# Substitutions in a minibinder against a bacterial DUF1376 domain-containing protein

The target is a bacterial DUF1376 domain-containing protein: MAKTPHIDIWMPLLIGDFRRDTYDMSPECGWMYLQLLIALWQNDGQISSAEDDLANICRATRAQWDRNKMKLSRLFYVGQGFWMHNGVREQLERAKRVSEARRVAGKISSEKRWGKKPDLRVIK

The starting minibinder is: MSRGDRIVIALRFKNSDAAFDFLQYLADVGVDEVYIKYDEDLTLYIVDLPEGVDLDGVDAEIEEMTESEFLELLYR

Backbone model:
Amino acid sequence: MAKTPHIDIWMPLLIGDFRRDTYDMSPECGWMYLQLLIALWQNDGQISSAEDDLANICRATRAQWDRNKMKLSRLFYVGQGFWMHNGVREQLERAKRVSEARRVAGKISSEKRWGKKPDLRVIK
Amino acid sequence: MSRGDRIVIALRFKNSDAAFDFLQYLADVGVDEVYIKYDEDLTLYIVDLPEGVDLDGVDAEIEEMTESEFLELLYR
Repeated sequence: MAKTPHIDIWMPLLIGDFRRDTYDMSPECGWMYLQLLIALWQNDGQISSAEDDLANICRATRAQWDRNKMKLSRLFYVGQGFWMHNGVREQLERAKRVSEARRVAGKISSEKRWGKKPDLRVIK
Repeated sequence: MSRGDRIVIALRFKNSDAAFDFLQYLADVGVDEVYIKYDEDLTLYIVDLPEGVDLDGVDAEIEEMTESEFLELLYR
């Protein structure tokens, strides 16, 4: 099943937001944060809230997780046993809309170019 | 800007500290957005990297592609 292949190609990251959220982090903590964002992206916006799972996602030892978990957790929210992130969710929704629109247009334009397309809403 | 097909720089990092440092550098030089692919290595894709940004010494494998090629990767 190819649920993730084209989503795996790209996760948009707003550099200004990333800097704002990580300015007070060690490189270790900042890398763990990025790993969690990527995991959320790869898992449709939800990852397990179990600490062992989160540490594994971060490729972190128990000690690394324990010293960083409080700073990391404040950037996420928890619902029904899952960590979630508003920014990732919004970008996932946007990416799915763009991907679906381009997939449809790509099938139409496999015989023609991207330039002119039938998006003129001057309908009969 | 209708400059034709823009250039996308792809940087593949094997070292997480190098990747994090580079993301901080991008904020310093005014890059607004990147795209990330992560499977075994982290790859950053930067559309239309600002002129004058120096990539010399960045600990990554660097490739160029056109934006059209990048979009084809997104949609296969």

All structures and binding outcomes here are computed, not measured.

## The second strand and its surroundings

As long as it carries aspartate 28 to arginine and glutamate 33 to tryptophan, the binder is predicted to underperform the starting design, which remains the template (the best design so far). Binder Asp28, on the first helix, forms a salt bridge with target Arg19, whereas the like-charged arginine finds no stable partner. Binder Trp33, on the second strand, still meets target Pro12 and Leu14 and adds Gln91, so the lost bridge is the likelier cause.

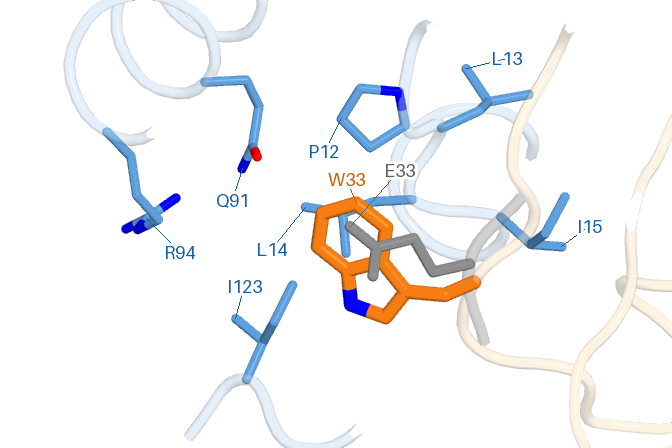
Glutamate 33 to tryptophan near target Pro12, Leu14 and Gln91, with the old side chain gray, the new one orange and target residues blue. Here and below, any dashes link polar atoms that lie close in one sampled model; only those that persist from model to model count as bonds in the text.

Lysine 37 to arginine with leucine 74 to lysine seems to help predicted binding, and both enter the template. On the second strand, binder Arg37 keeps target Ile9 and also reaches Trp10, whose ring may suit its flat guanidinium group. Binder Lys74, on the second helix, gives up leucine's contact with that tryptophan. Neither substitution can be credited alone.

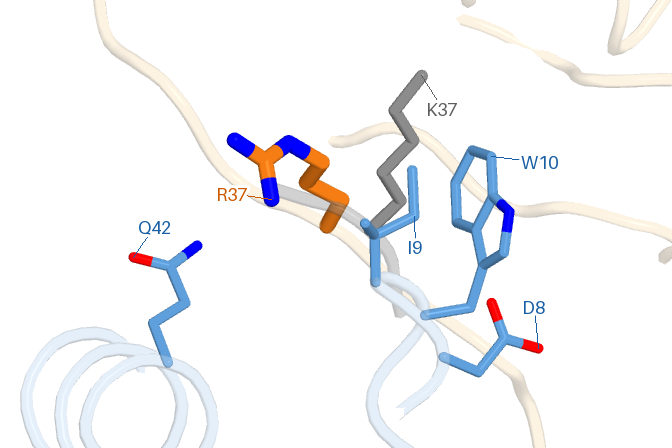
Lysine 37 to arginine beside target Ile9 and Trp10.

On this prediction, tyrosine 38 to isoleucine, leucine 42 to asparagine, threonine 43 to valine and isoleucine 46 to valine would leave binding about the same, so the template stands. Binder Ile38 adds target Leu34, while Asn42, in the following loop, trades target Trp31 for a hydrogen bond to Gln35 and contact with Arg59. These changes may offset each other. Binder positions 43 and 46 hardly engage the target in either form.

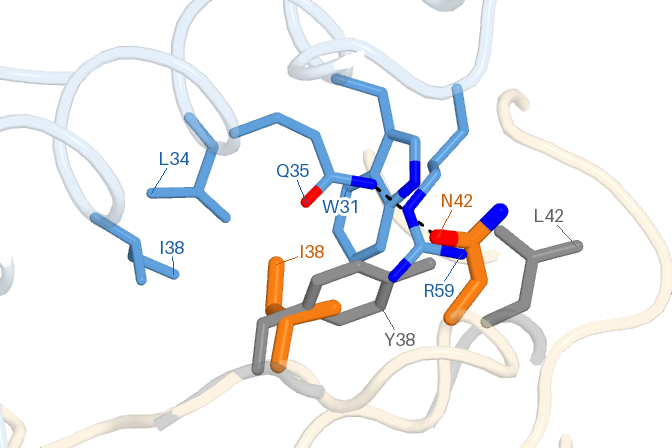
Tyrosine 38 to isoleucine and leucine 42 to asparagine near target Trp31, Gln35 and Arg59.

With aspartate 39 to glutamate and arginine 76 to glutamine, the binder is expected to track the template closely, and neither is kept. Binder position 39 grazes target Ile9 instead of Arg59, and the binder's terminal Gln76 only brushes target His6.

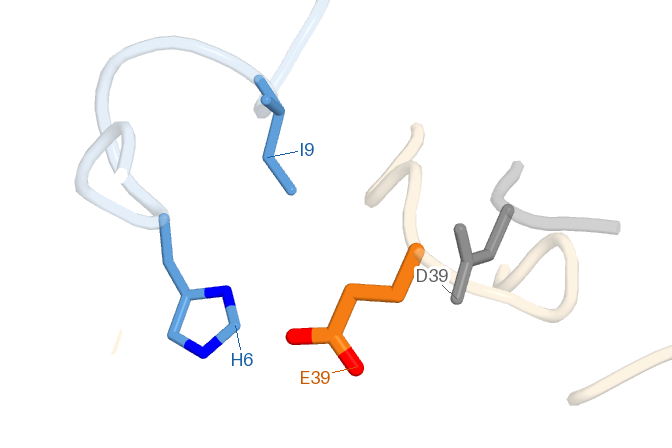
Aspartate 39 to glutamate near target His6 and Ile9.

Tyrosine 35 to tryptophan with tyrosine 75 to alanine appears neutral for modelled binding and is not retained. The larger ring at binder position 35 spans target Trp10 as well as Pro12, while binder Ala75 loses only a marginal contact with target Ile9.

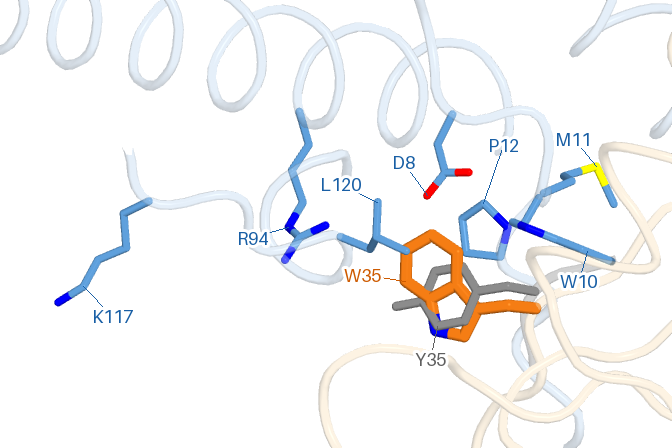
Tyrosine 35 to tryptophan beside target Trp10 and Pro12.

By the prediction, arginine 3 to proline, glutamate 33 to methionine, isoleucine 36 to valine and aspartate 39 to glutamate would strengthen binding, and this mutant becomes the template. Binder Pro3 removes a positive charge near target Arg102, and the binder's nonpolar Met33 covers target Pro12 as well as Leu14. Binder Val36 loses target Leu34 but keeps its backbone hydrogen bond with target Met11, while binder Glu39 gains a backbone hydrogen bond to target Arg59. Reduced repulsion and the new contacts may all contribute.

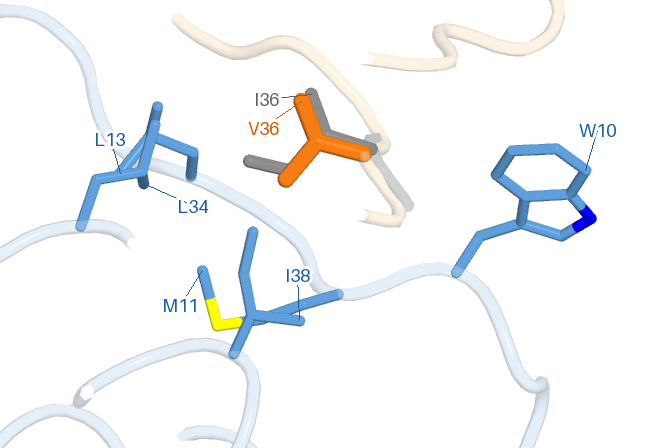
Isoleucine 36 to valine among target Met11, Leu13, Leu34 and Ile38.

## The first helix and the neighbouring sheet

Carrying leucine 26 to isoleucine and leucine 71 to methionine, the binder is predicted to stay level with the template, which is retained. Either isomer at binder position 26 rests against target Ile15, and the fuller contact of binder Met71 with target Ile9 brings no evident benefit.

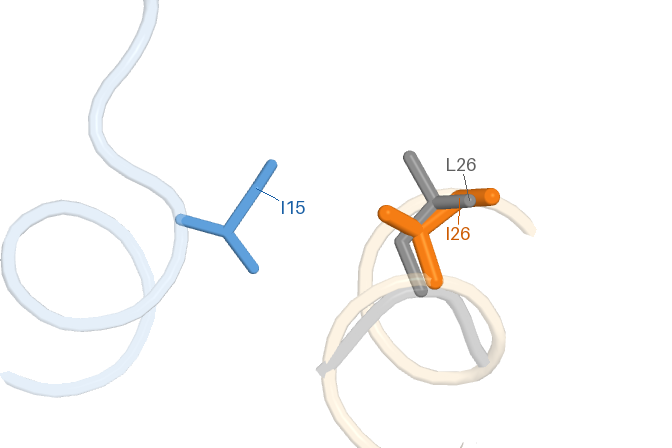
Leucine 26 to isoleucine beside target Ile15.

Phenylalanine 20 to valine, valine 34 to arginine, leucine 44 to phenylalanine and leucine 71 to glutamine seem to hurt predicted binding severely and are discarded. No reliable bound arrangement emerges, so the new contacts are unknown. In the template, binder Phe20 lies among target Phe18, Thr22, Pro27 and Gly30, and binder Val34 against target Leu13 and Ile15. Shrinking the first or charging the second could spoil this largely nonpolar packing.

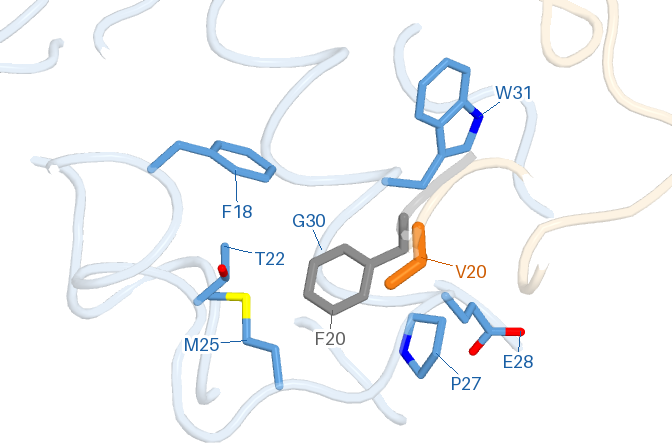
Phenylalanine 20 to valine, laid onto the template's pose, near target Phe18, Thr22, Pro27 and Gly30.

As modelled, alanine 27 to methionine and tyrosine 35 to methionine would weaken binding, so neither is kept. Binder Met27 extends from target Arg19 to Ile15 and Gly16, and binder Met35 adds target Met11. However, the salt bridge from binder Asp28 to target Arg19 disappears. That loss, or the missing aromatic ring, may outweigh the added packing.

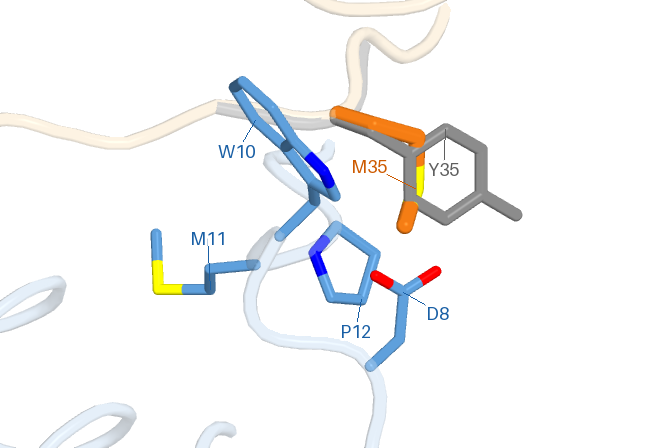
Tyrosine 35 to methionine beside target Trp10, Met11 and Pro12.

As long as arginine 6 to serine, phenylalanine 20 to glutamate, glutamate 40 to aspartate and leucine 44 to lysine are included, the binder is predicted to fall far below the template. This discarded mutant cannot be placed on the target with confidence. It removes the arginine that pairs with target Asp8 and puts charges at binder positions 20 and 44, the latter bordering target Trp31, Leu34 and Ile38. Burying those charges would probably be costly.

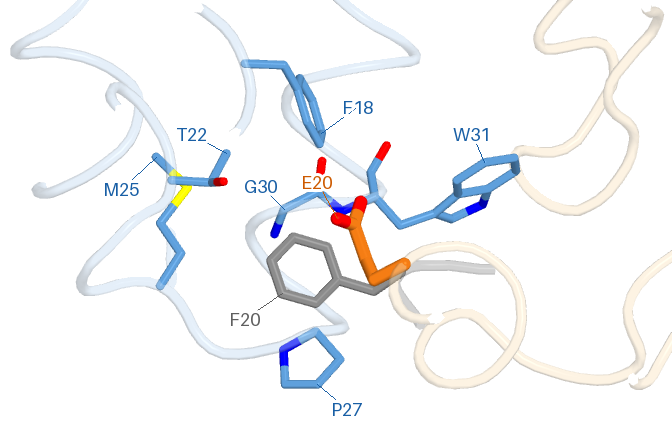
Phenylalanine 20 to glutamate, laid onto the template's pose, near target Phe18, Thr22 and Pro27.

Valine 8 to methionine, phenylalanine 20 to threonine, valine 31 to leucine and isoleucine 46 to glutamine appear very damaging to computed binding and are dropped. The binder shifts, and its Thr20 meets target Trp31 instead of the site the ring filled. Binder positions 8 and 46 both lose target Trp10, and closer packing of binder Leu31 on target Ile15 evidently does not compensate.

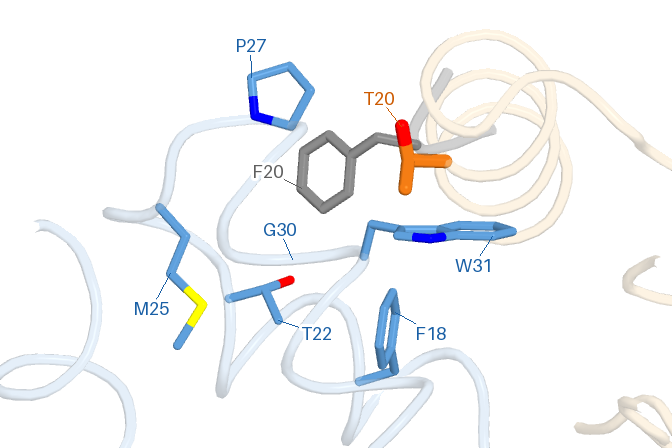
Phenylalanine 20 to threonine near target Phe18, Pro27 and Trp31.

## Around target Ile15, Trp10 and Trp31

On this prediction, aspartate 32 to glutamine and methionine 33 to tryptophan would make little difference to binding, and the template stands. Binder position 32 holds target Ile15 through a backbone hydrogen bond, which survives the new side chain. Binder Trp33 keeps target Leu14 but not Pro12. Its tolerance here supports the inference that the first mutant suffered mainly from losing binder Asp28.

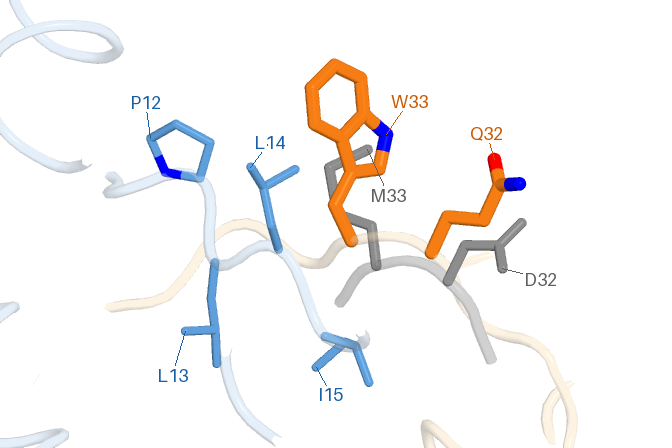
Methionine 33 to tryptophan and aspartate 32 to glutamine beside target Pro12, Leu14 and Ile15.

With leucine 26 to valine and isoleucine 46 to alanine, the binder is expected to underperform the template, so neither is adopted. Binder Val26 still meets target Ile15, but binder Ala46 loses a faint contact with target Trp10. The binder moves, and its Tyr38 no longer hydrogen-bonds to target Gln35. One possibility is that Ile46 supports the binder's own fold.

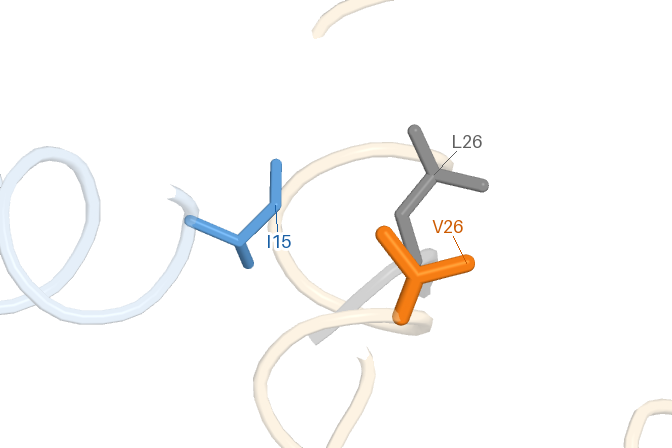
Leucine 26 to valine beside target Ile15.

Arginine 6 to phenylalanine with leucine 26 to alanine seems to hurt predicted binding and is set aside. Binder Phe6 cannot form the salt bridge to target Asp8, binder Ala26 scarcely reaches target Ile15, and the binder again settles differently. The effects of the two losses cannot be separated here.

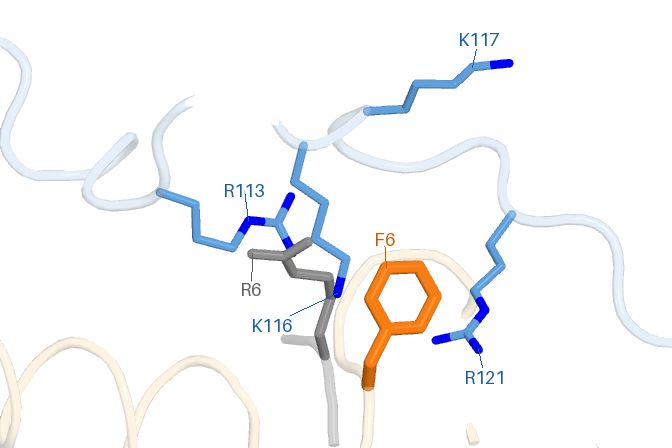
Arginine 6 to phenylalanine, with the old binder laid onto the new pose, near target Arg113, Lys116, Lys117 and Arg121.

As computed, alanine 19 to glycine, leucine 26 to lysine, arginine 37 to valine and glutamate 39 to aspartate would make binding far weaker, and none is kept. In the displaced binder, positions 19, 26 and 39 lose target Trp31, Ile15 and Arg59 respectively, although binder Val37 retains target Ile9 and Trp10. Glycine may loosen the helix, and lysine's charge probably suits its nonpolar site poorly.

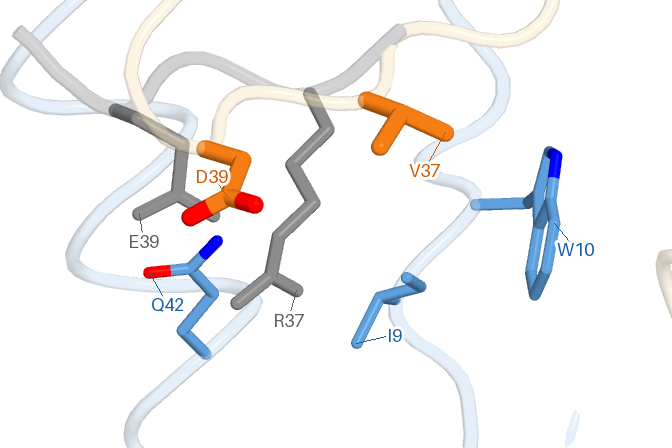
Arginine 37 to valine and glutamate 39 to aspartate near target Ile9, Trp10 and Gln42.

Given serine 16 to histidine, phenylalanine 20 to tyrosine, leucine 26 to serine and tyrosine 38 to phenylalanine, the binder is predicted to perform much like the template, which stays. Binder His16 keeps target Trp31, and binder Tyr20 preserves the ring's contacts with target Phe18, Pro27 and Gly30. Binder Phe38 loses the hydrogen bond to target Gln35, and binder Ser26 only skims target Ile15. This tolerance suggests that the valine and alanine mutants at position 26 may have suffered more from their accompanying substitutions.

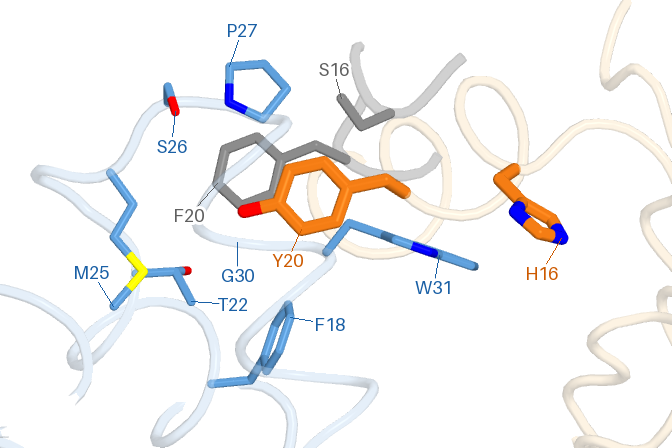
Phenylalanine 20 to tyrosine and serine 16 to histidine near target Phe18, Pro27, Gly30 and Trp31.

## The interface as a whole

The best design, predicted to outbind the starting one, carries Pro3, Met33, Val36, Arg37, Glu39 and Lys74: MSPGDRIVIALRFKNSDAAFDFLQYLADVGVDMVYVRYEEDLTLYIVDLPEGVDLDGVDAEIEEMTESEFLELKYR

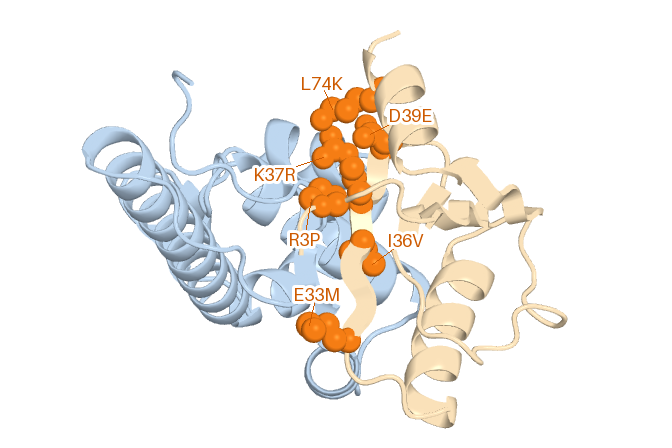
The final complex, with the target pale blue, the binder pale orange and side chains that differ from the start as orange spheres.

The predictions favor a binder whose backbone at positions 32, 34 and 36 pairs with target Ile15, Leu13 and Met11. Along this strand they favor nonpolar side chains at 33, 34 and 36 and an aromatic ring at 35. Binder Arg37 beside target Trp10 and binder Glu39 beside target Arg59 belong to the preferred combination, although neither is tested alone. On the first helix, the favored features are phenylalanine or tyrosine at 20, facing target Phe18 and Pro27, and aspartate at 28, paired with target Arg19. Binder Arg6 supplies another salt bridge, to target Asp8.

The predictions disfavor mutants that remove the ring at binder position 20, break either of these salt bridges by replacing its binder residue, enlarge Ala27, put charge at 26, 34 or 44, or replace Ile46 with a very small or polar residue. Because every mutant combines substitutions, each of these preferences remains an inference.